# Designing a minibinder for a DUF1244 protein

The target, a DUF1244 domain-containing protein from Qipengyuania (possibly a single domain of it): MDTNTDPLDQLDDAVAAQAFRRLVRHLRHRHDAQNIDLMGLSGFCRNCLADWIIDAGFEGDKLAARELIHGMPQAEWKETRQTPATDEQLARMEASVAKNRVD

The starting binder, 78 residues long: QSAEEIFKELLKDPEFRERLKKLMRRVFREYKKNGYSFSEALEFILDALFGSGSKSSKLMKILRRFWWEELNDEESFQ

Folding the sequences together gives this model.
Amino acid sequence: MDTNTDPLDQLDDAVAAQAFRRLVRHLRHRHDAQNIDLMGLSGFCRNCLADWIIDAGFEGDKLAARELIHGMPQAEWKETRQTPATDEQLARMEASVAKNRVD
Amino acid sequence: QSAEEIFKELLKDPEFRERLKKLMRRVFREYKKNGYSFSEALEFILDALFGSGSKSSKLMKILRRFWWEELNDEESFQ
Repeated sequence: MDTNTDPLDQLDDAVAAQAFRRLVRHLRHRHDAQNIDLMGLSGFCRNCLADWIIDAGFEGDKLAARELIHGMPQAEWKETRQTPATDEQLARMEASVAKNRVD
Repeated sequence: QSAEEIFKELLKDPEFRERLKKLMRRVFREYKKNGYSFSEALEFILDALFGSGSKSSKLMKILRRFWWEELNDEESFQ
């Protein structure tokens, strides 16, 4: 197998998994960091992490993945943690997501 | 009556909202696979709804908010 070797690819899977779980738990704790603001800052949010575990082979459906990442059902997160987005937040998200393209 | 006012009135109709959600899910799936941006997908949807050249900042704001409030937690573009 002839692939470019990014040092990240050599990270032991168990170490990567523990770091990922710490990231997810940190984001659950920091529920003040709204998904809309994460989107605006970095072009991804908790929902993206759910999509990524599905892409990596998680066998549950989309809602199960979102519940796993958020630590509660998505509907409950929306009711108890999520605030209504402002127009500025939505515009920032749109501009940020445009930068996700790899041209 | 402006296209913005017409769109807002259409969004009050549950049947219209469901048809719009189905259209958006299909468009975002295809556009994500083909490397198009979120904004390009929104522009296509507005063209489909209101005809070519109908894009405006006001219509884009309405559609963007609809996506975030109605689709982001049910259907992922992310």

The site is mostly helical. Binder helices 3 and 4 meet target D87, L90, M93 and E94, while binder W68 rests against target N35, I36, M39 and L90. The end of helix 4 and the tail beyond it reach a more polar patch around target D51, K62, R66 and K78.

All structures and binding effects here are computed, with nothing measured. Each variant makes replacements in the best binder so far, called the parent sequence.

## The tail and the helix leading into it

What does R29->K/Y36->K/E75->Q do? Binder R29 has no lasting target contact, Y36 grazes target R101, and tail residue E75 forms a salt bridge with target K62.

Predicted affinity rises, and this becomes the parent sequence. K29 and K36 behave like their predecessors, and Q75 only brushes target K62 and R66. Binder S76 now meets target C48, and binder F77 meets target V97, so releasing the salt bridge may let the tail settle better.

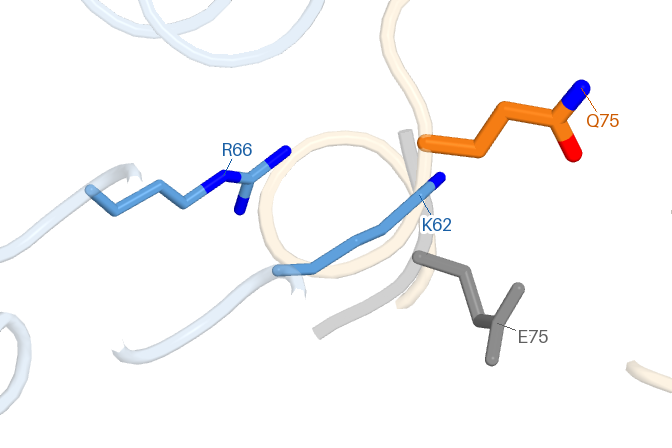
E75->Q beside target K62 and R66, with the old side chain gray, the new one orange and target residues blue. Only one of the repeated predictions is pictured each time, with dashes for its possible hydrogen bonds; some don't hold up in repeat predictions, and the text doesn't count them.

How about R64->N/N72->E/D73->Q? Binder R64 lies against target L90 and A91 and pairs with target E94. The backbones of N72 and D73 bond to target R66, and D73 also touches target Q74 and pairs with target K78.

This variant is a poorer predicted binder. E72 gains a salt bridge to target R66 and a hydrogen bond to target N47, while N64 and Q73 hydrogen-bond to target L90 and Q74, respectively. Losing the charge pairs with target E94 and K78 probably outweighs these gains.

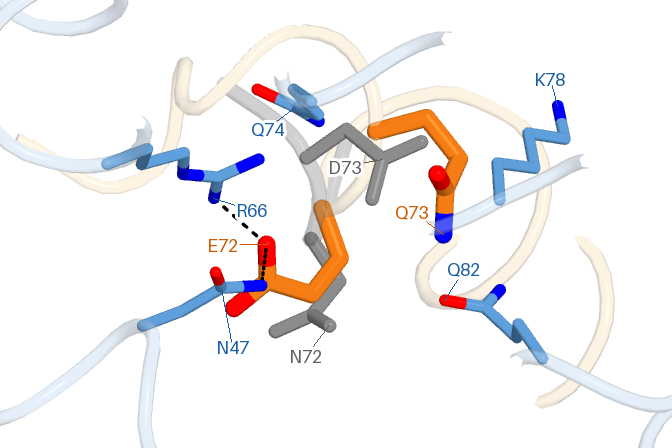
D73->Q and N72->E among target N47, R66, Q74 and K78.

What follows from K32->E/R65->N/Q78->V? Binder K32 has no steady partner. R65 pairs with target D87, bonds to the backbone of target A85 and leans on target L90, while the terminal Q78 hydrogen-bonds to target W52.

Predicted affinity falls sharply. No reliable bound arrangement emerges, so the new contacts are unknown. Asparagine lacks arginine's reach and charge, and valine's side chain cannot hydrogen-bond; either could matter.

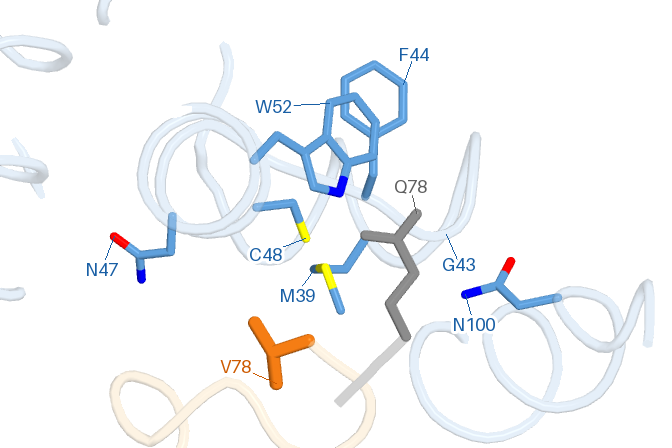
Q78->V, overlaid on the parent's pose, near target C48, W52 and N100.

## Where helices 3 and 4 meet the target

Does K36->I/F38->L/E69->F help or hurt? Binder F38, on helix 3, sits against target M93 and E94, whereas K36 and E69 merely skim target R101 and K78, respectively.

It is expected to hurt, and the binder cannot be placed with confidence. Leucine may cover the target helix less well than an aromatic ring, and the other replacements put greasy groups near charged residues.

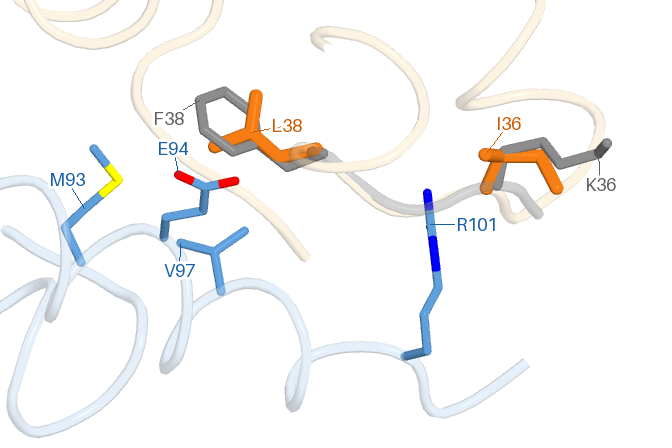
F38->L and K36->I, overlaid on the parent's pose, with target M93, E94, V97 and R101.

What of L42->I/R65->Q/E69->D? Binder L42 and E69 lightly touch target E94 and K78, respectively, and R65 holds target A85, D87 and L90.

The result is a poorer predicted binder with an uncertain placement. Two replacements are conservative, so suspicion falls on glutamine, which cannot form a salt bridge with target D87.

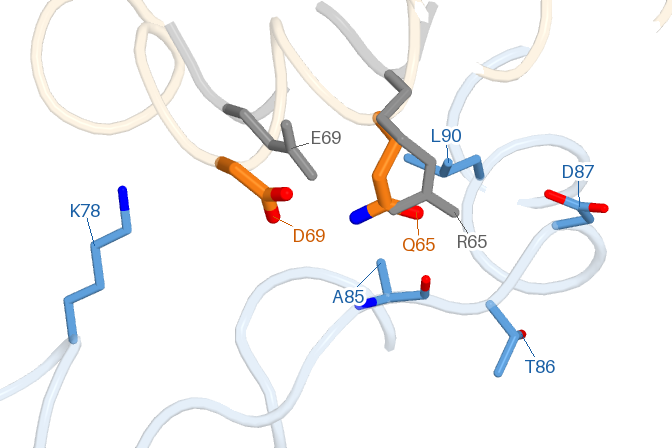
R65->Q and E69->D with target K78, A85, D87 and L90.

Where does K21->R/S39->R/N72->Q lead? Binder K21 makes no regular contact, S39 hydrogen-bonds to target E94, and N72 bonds through its backbone to target R66.

The set is expected to help, and all three replacements enter the parent sequence. R21 stays unengaged, R39 forms a salt bridge with target E94, and Q72 hydrogen-bonds to target N47. A second arginine beside that glutamate plausibly contributes, as may the longer reach of Q72.

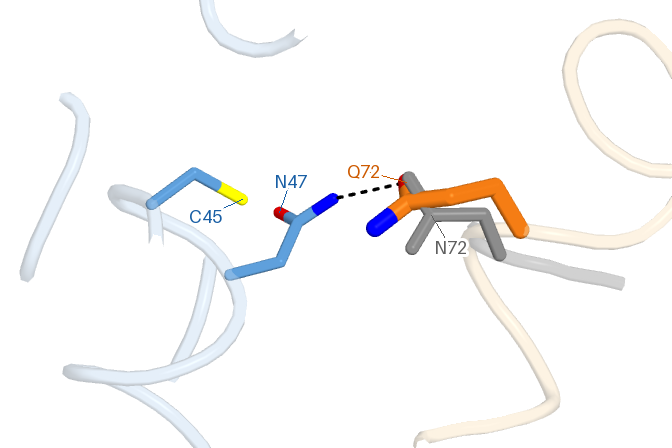
N72->Q next to target C45 and N47.

What happens with R65->G/Q72->L/F77->N? Binder R65 still engages target A85, D87 and L90, Q72 bonds to target N47, and F77 rests on target V97.

There is a large fall in predicted affinity. G65 and N77 lose their partners, and L72 touches target N47 without a hydrogen bond. The binder shifts, its F38 and R39 leaving target E94 for D87. The removed side chains may have kept the helices in register, and glycine could also loosen helix 4.

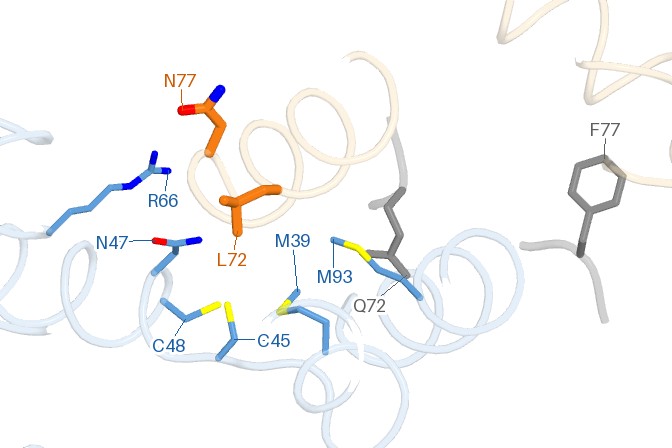
Q72->L and F77->N near target M39, N47, R66 and M93, with the parent overlaid on the variant's pose.

How does R64->H/R65->K/F77->L fare? The binder's two arginines pair with target E94 and D87, respectively, and both touch target L90. F77 contacts target V97.

It is a much poorer predicted binder, without a dependable model of the complex. Lysine keeps the charge but lacks arginine's broad hydrogen-bonding group, and histidine is shorter and mostly neutral. Their effects cannot be separated from that of L77.

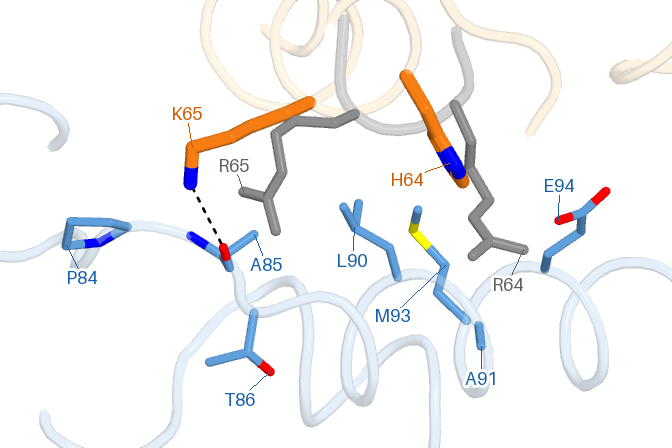
R64->H and R65->K facing target A85, L90, A91 and E94.

And F38->W/R65->Q/E74->D/F77->L? Binder F38 and F77 lie on target E94 and V97, respectively. R65 holds target A85, D87 and L90, and E74 grazes target K62 and R66.

Predicted affinity falls steeply, and the binding geometry is unresolved. The earlier variant with R65->Q loses less, which suggests an added cost from the bulky tryptophan or the altered tail.

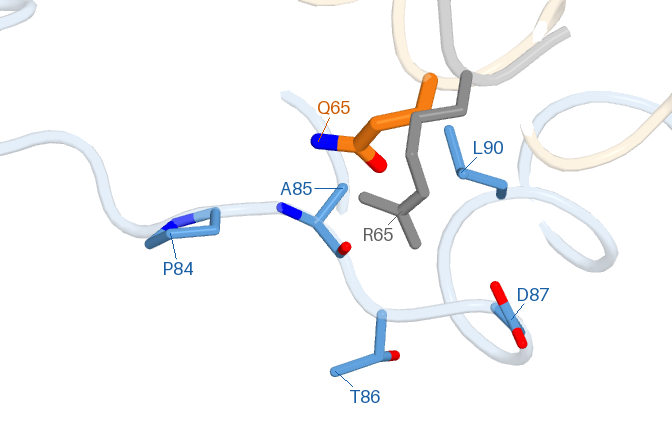
R65->Q beside target A85, T86, D87 and L90.

## Helix 3, its approach loop and the interface rim

Which way does G35->V/R39->K/E74->H move the prediction? Binder R39 pairs with target E94. G35 has only a glancing contact with target R101, as E74 does with target K62 and R66.

These replacements are expected to hurt. K39 makes a backbone hydrogen bond to target E94 in place of the salt bridge, V35 still skims target R101, and H74 brushes target D51. Binder D73 also loses its bridge to target K78, so weaker charge pairing is a likely cause.

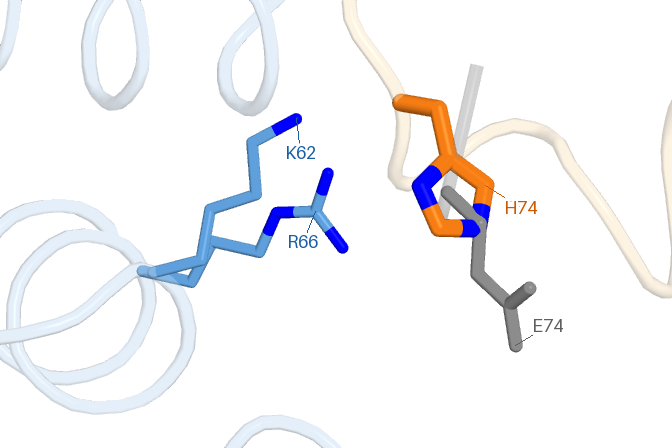
E74->H with target K62 and R66.

What comes of R39->H/E40->Y/Q78->N? In the parent sequence, R39 bridges to target E94, E40 just reaches target R101, and Q78 sits loosely by target G43, C48, W52 and N100.

A far poorer predicted binder results. H39 hydrogen-bonds to target E94, Y40 finds no steady partner, and N78 touches target C48 and bonds to target N100. The new hydrogen bonds apparently cannot make up for removing two helix 3 charges that complement the target.

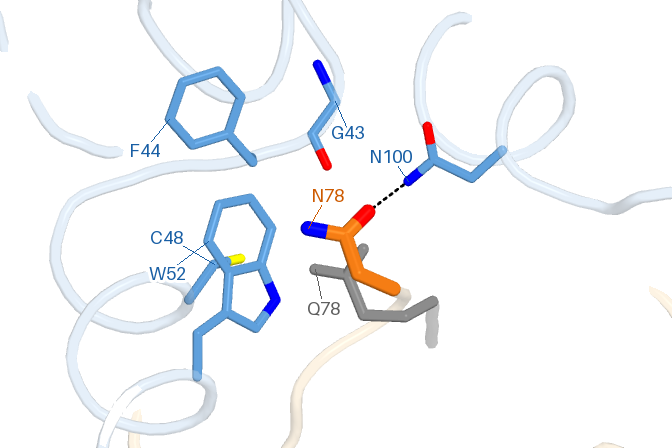
Q78->N among target G43, C48, W52 and N100.

What is the effect of R39->N/W67->A/E69->M? Binder R39 pairs with target E94, while on helix 4, W67 leans on target M93 and E69 grazes target K78.

The combination is expected to hurt badly, and it yields no trustworthy picture of the contacts. Asparagine cannot keep the salt bridge, which fits the other losses at position 39, though any of the three replacements could be responsible.

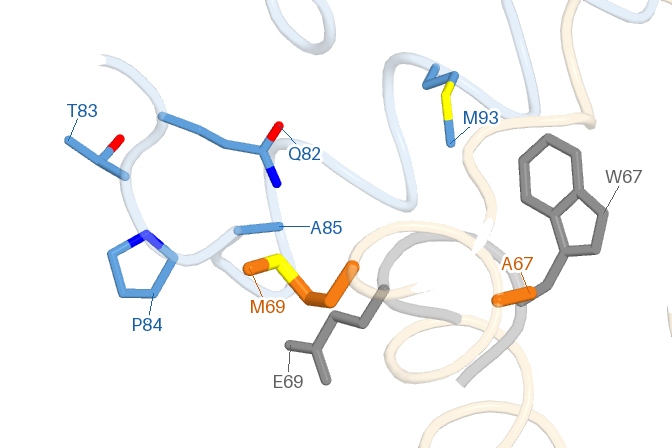
E69->M and W67->A near target Q82, P84, A85 and M93.

How does I45->T/L46->A/W67->A turn out? Binder I45 and L46, on helix 3, have no persistent target contacts, and W67 lies against target M93.

This is a better predicted binder and the new parent sequence. None of the three new residues steadily touches the target, yet binder Q75, S76 and Q78 gain contacts with target R66, N47 and C48, respectively. Smaller side chains may let the helices and tail reseat. W67 is dispensable here, hinting that the previous loss owes more to its companion replacements.

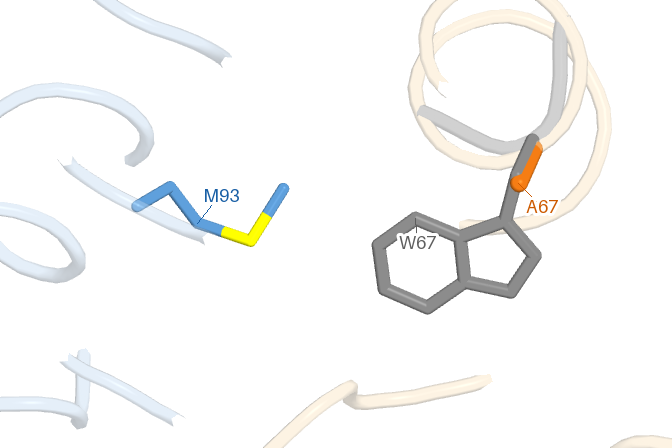
W67->A beside target M93.

What does G35->L/F38->Y/E74->N/F77->L bring? Binder G35 skims target R101, F38 covers target M93 and E94, the E74 backbone bonds to target K62, and F77 brushes target M39 and V97.

Predicted affinity falls a long way. L35 gains a backbone bond to target R101, Y38 extends to target V97 and L77 meets target M93, but N74 only grazes target R66. Binder S76 and Q78 lose their recent gains, so a disturbed tail may cost more than the added contacts return.

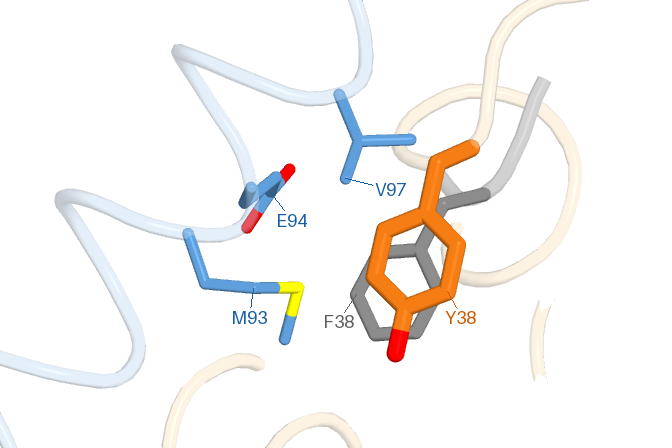
F38->Y against target M93, E94 and V97.

Is S37->A/R39->H/E74->S a gain or a loss? Binder S37 lightly touches target R101, R39 pairs with target E94, and E74 has its backbone bond to target K62.

The variant is a poorer predicted binder. A37 changes little, H39 rests on target E94 without a salt bridge, and S74 only skims target R66. Binder D73 lets go of target Q74 and loses its bridge to target K78, and binder Q75 loses its bond to target R66. Both ends of the interface probably suffer.

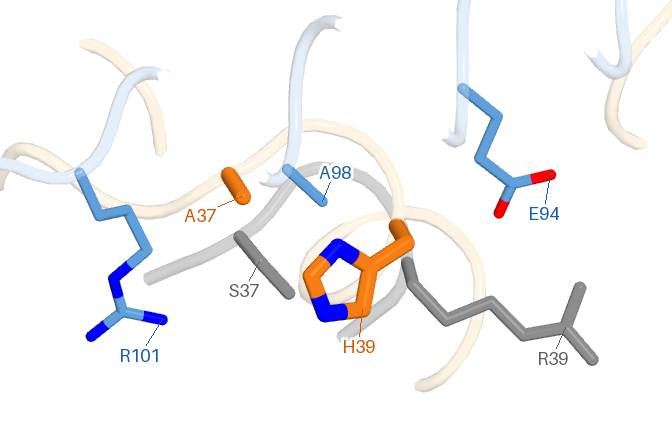
R39->H and S37->A near target E94, A98 and R101.

## The scaffold behind the interface

What about F7->L/D13->S/Y31->M/K58->E? These binder residues sit in helix 1, the following loop, helix 2 and helix 4, and none has a steady target contact.

Predicted affinity rises, and all four replacements are kept. The new residues also stay off the target, although binder Q72 gains a hydrogen bond to target Q82. Direct contacts do not explain the result; a subtle adjustment of the fold is possible.

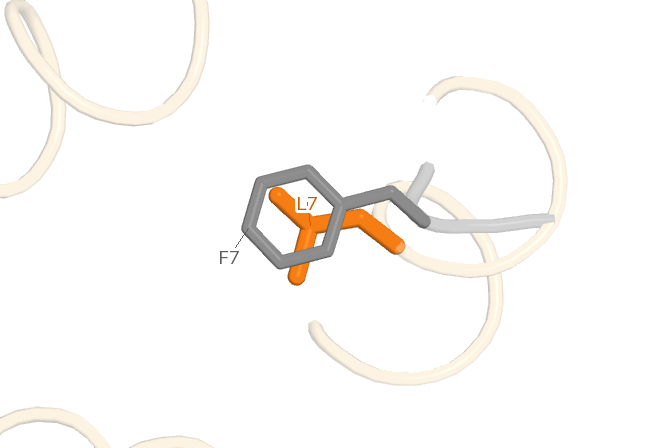
F7->L, with no target residue near enough to be drawn.

## The interface as a whole

That last variant is the best overall, and a far better predicted binder than the start: QSAEEILKELLKSPEFRERLRKLMRRVFKEMKKNGKSFREALEFTADALFGSGSKSSELMKILRRFAWEELQDEQSFQ

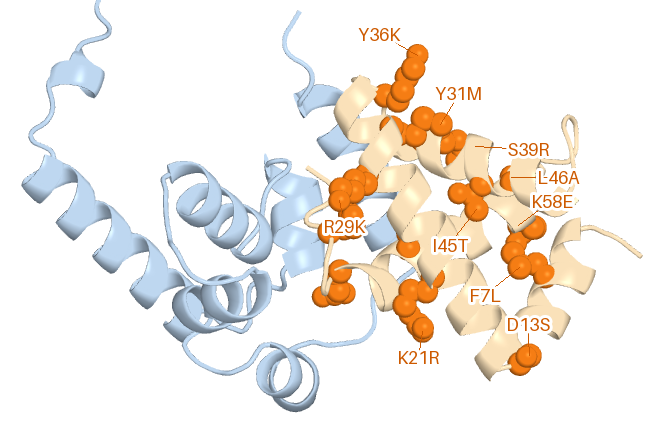
The final complex, with the target pale blue, the binder pale orange and side chains that differ from the start as orange spheres.

The predictions favor arginines at binder positions 39 and 64 for target E94, and at 65 for target D87 and the backbone of target A85. They favor phenylalanine at 38, against target M93, E94 and V97, and the final design pairs binder E40 with target R101. Binder W68 covers target N35, I36, M39 and L90, although no variant tests it.

Toward the tail, the favored binder residues are mostly polar: Q72 for target Q82, an acidic D73 for target K78, a small S76 (also untested) for target N47, C48 and D51, and Q78 for target C48, W52 and N100. The backbone of binder residues 72 to 75 bonds to target K62 and R66.

The predictions argue against replacing the three arginines, even with lysine, and against changing binder F38 or F77 or unsettling the tail. They leave room for smaller side chains at 45, 46 and 67 and for changes in the scaffold. Because every variant combines several replacements, each of these preferences remains an inference.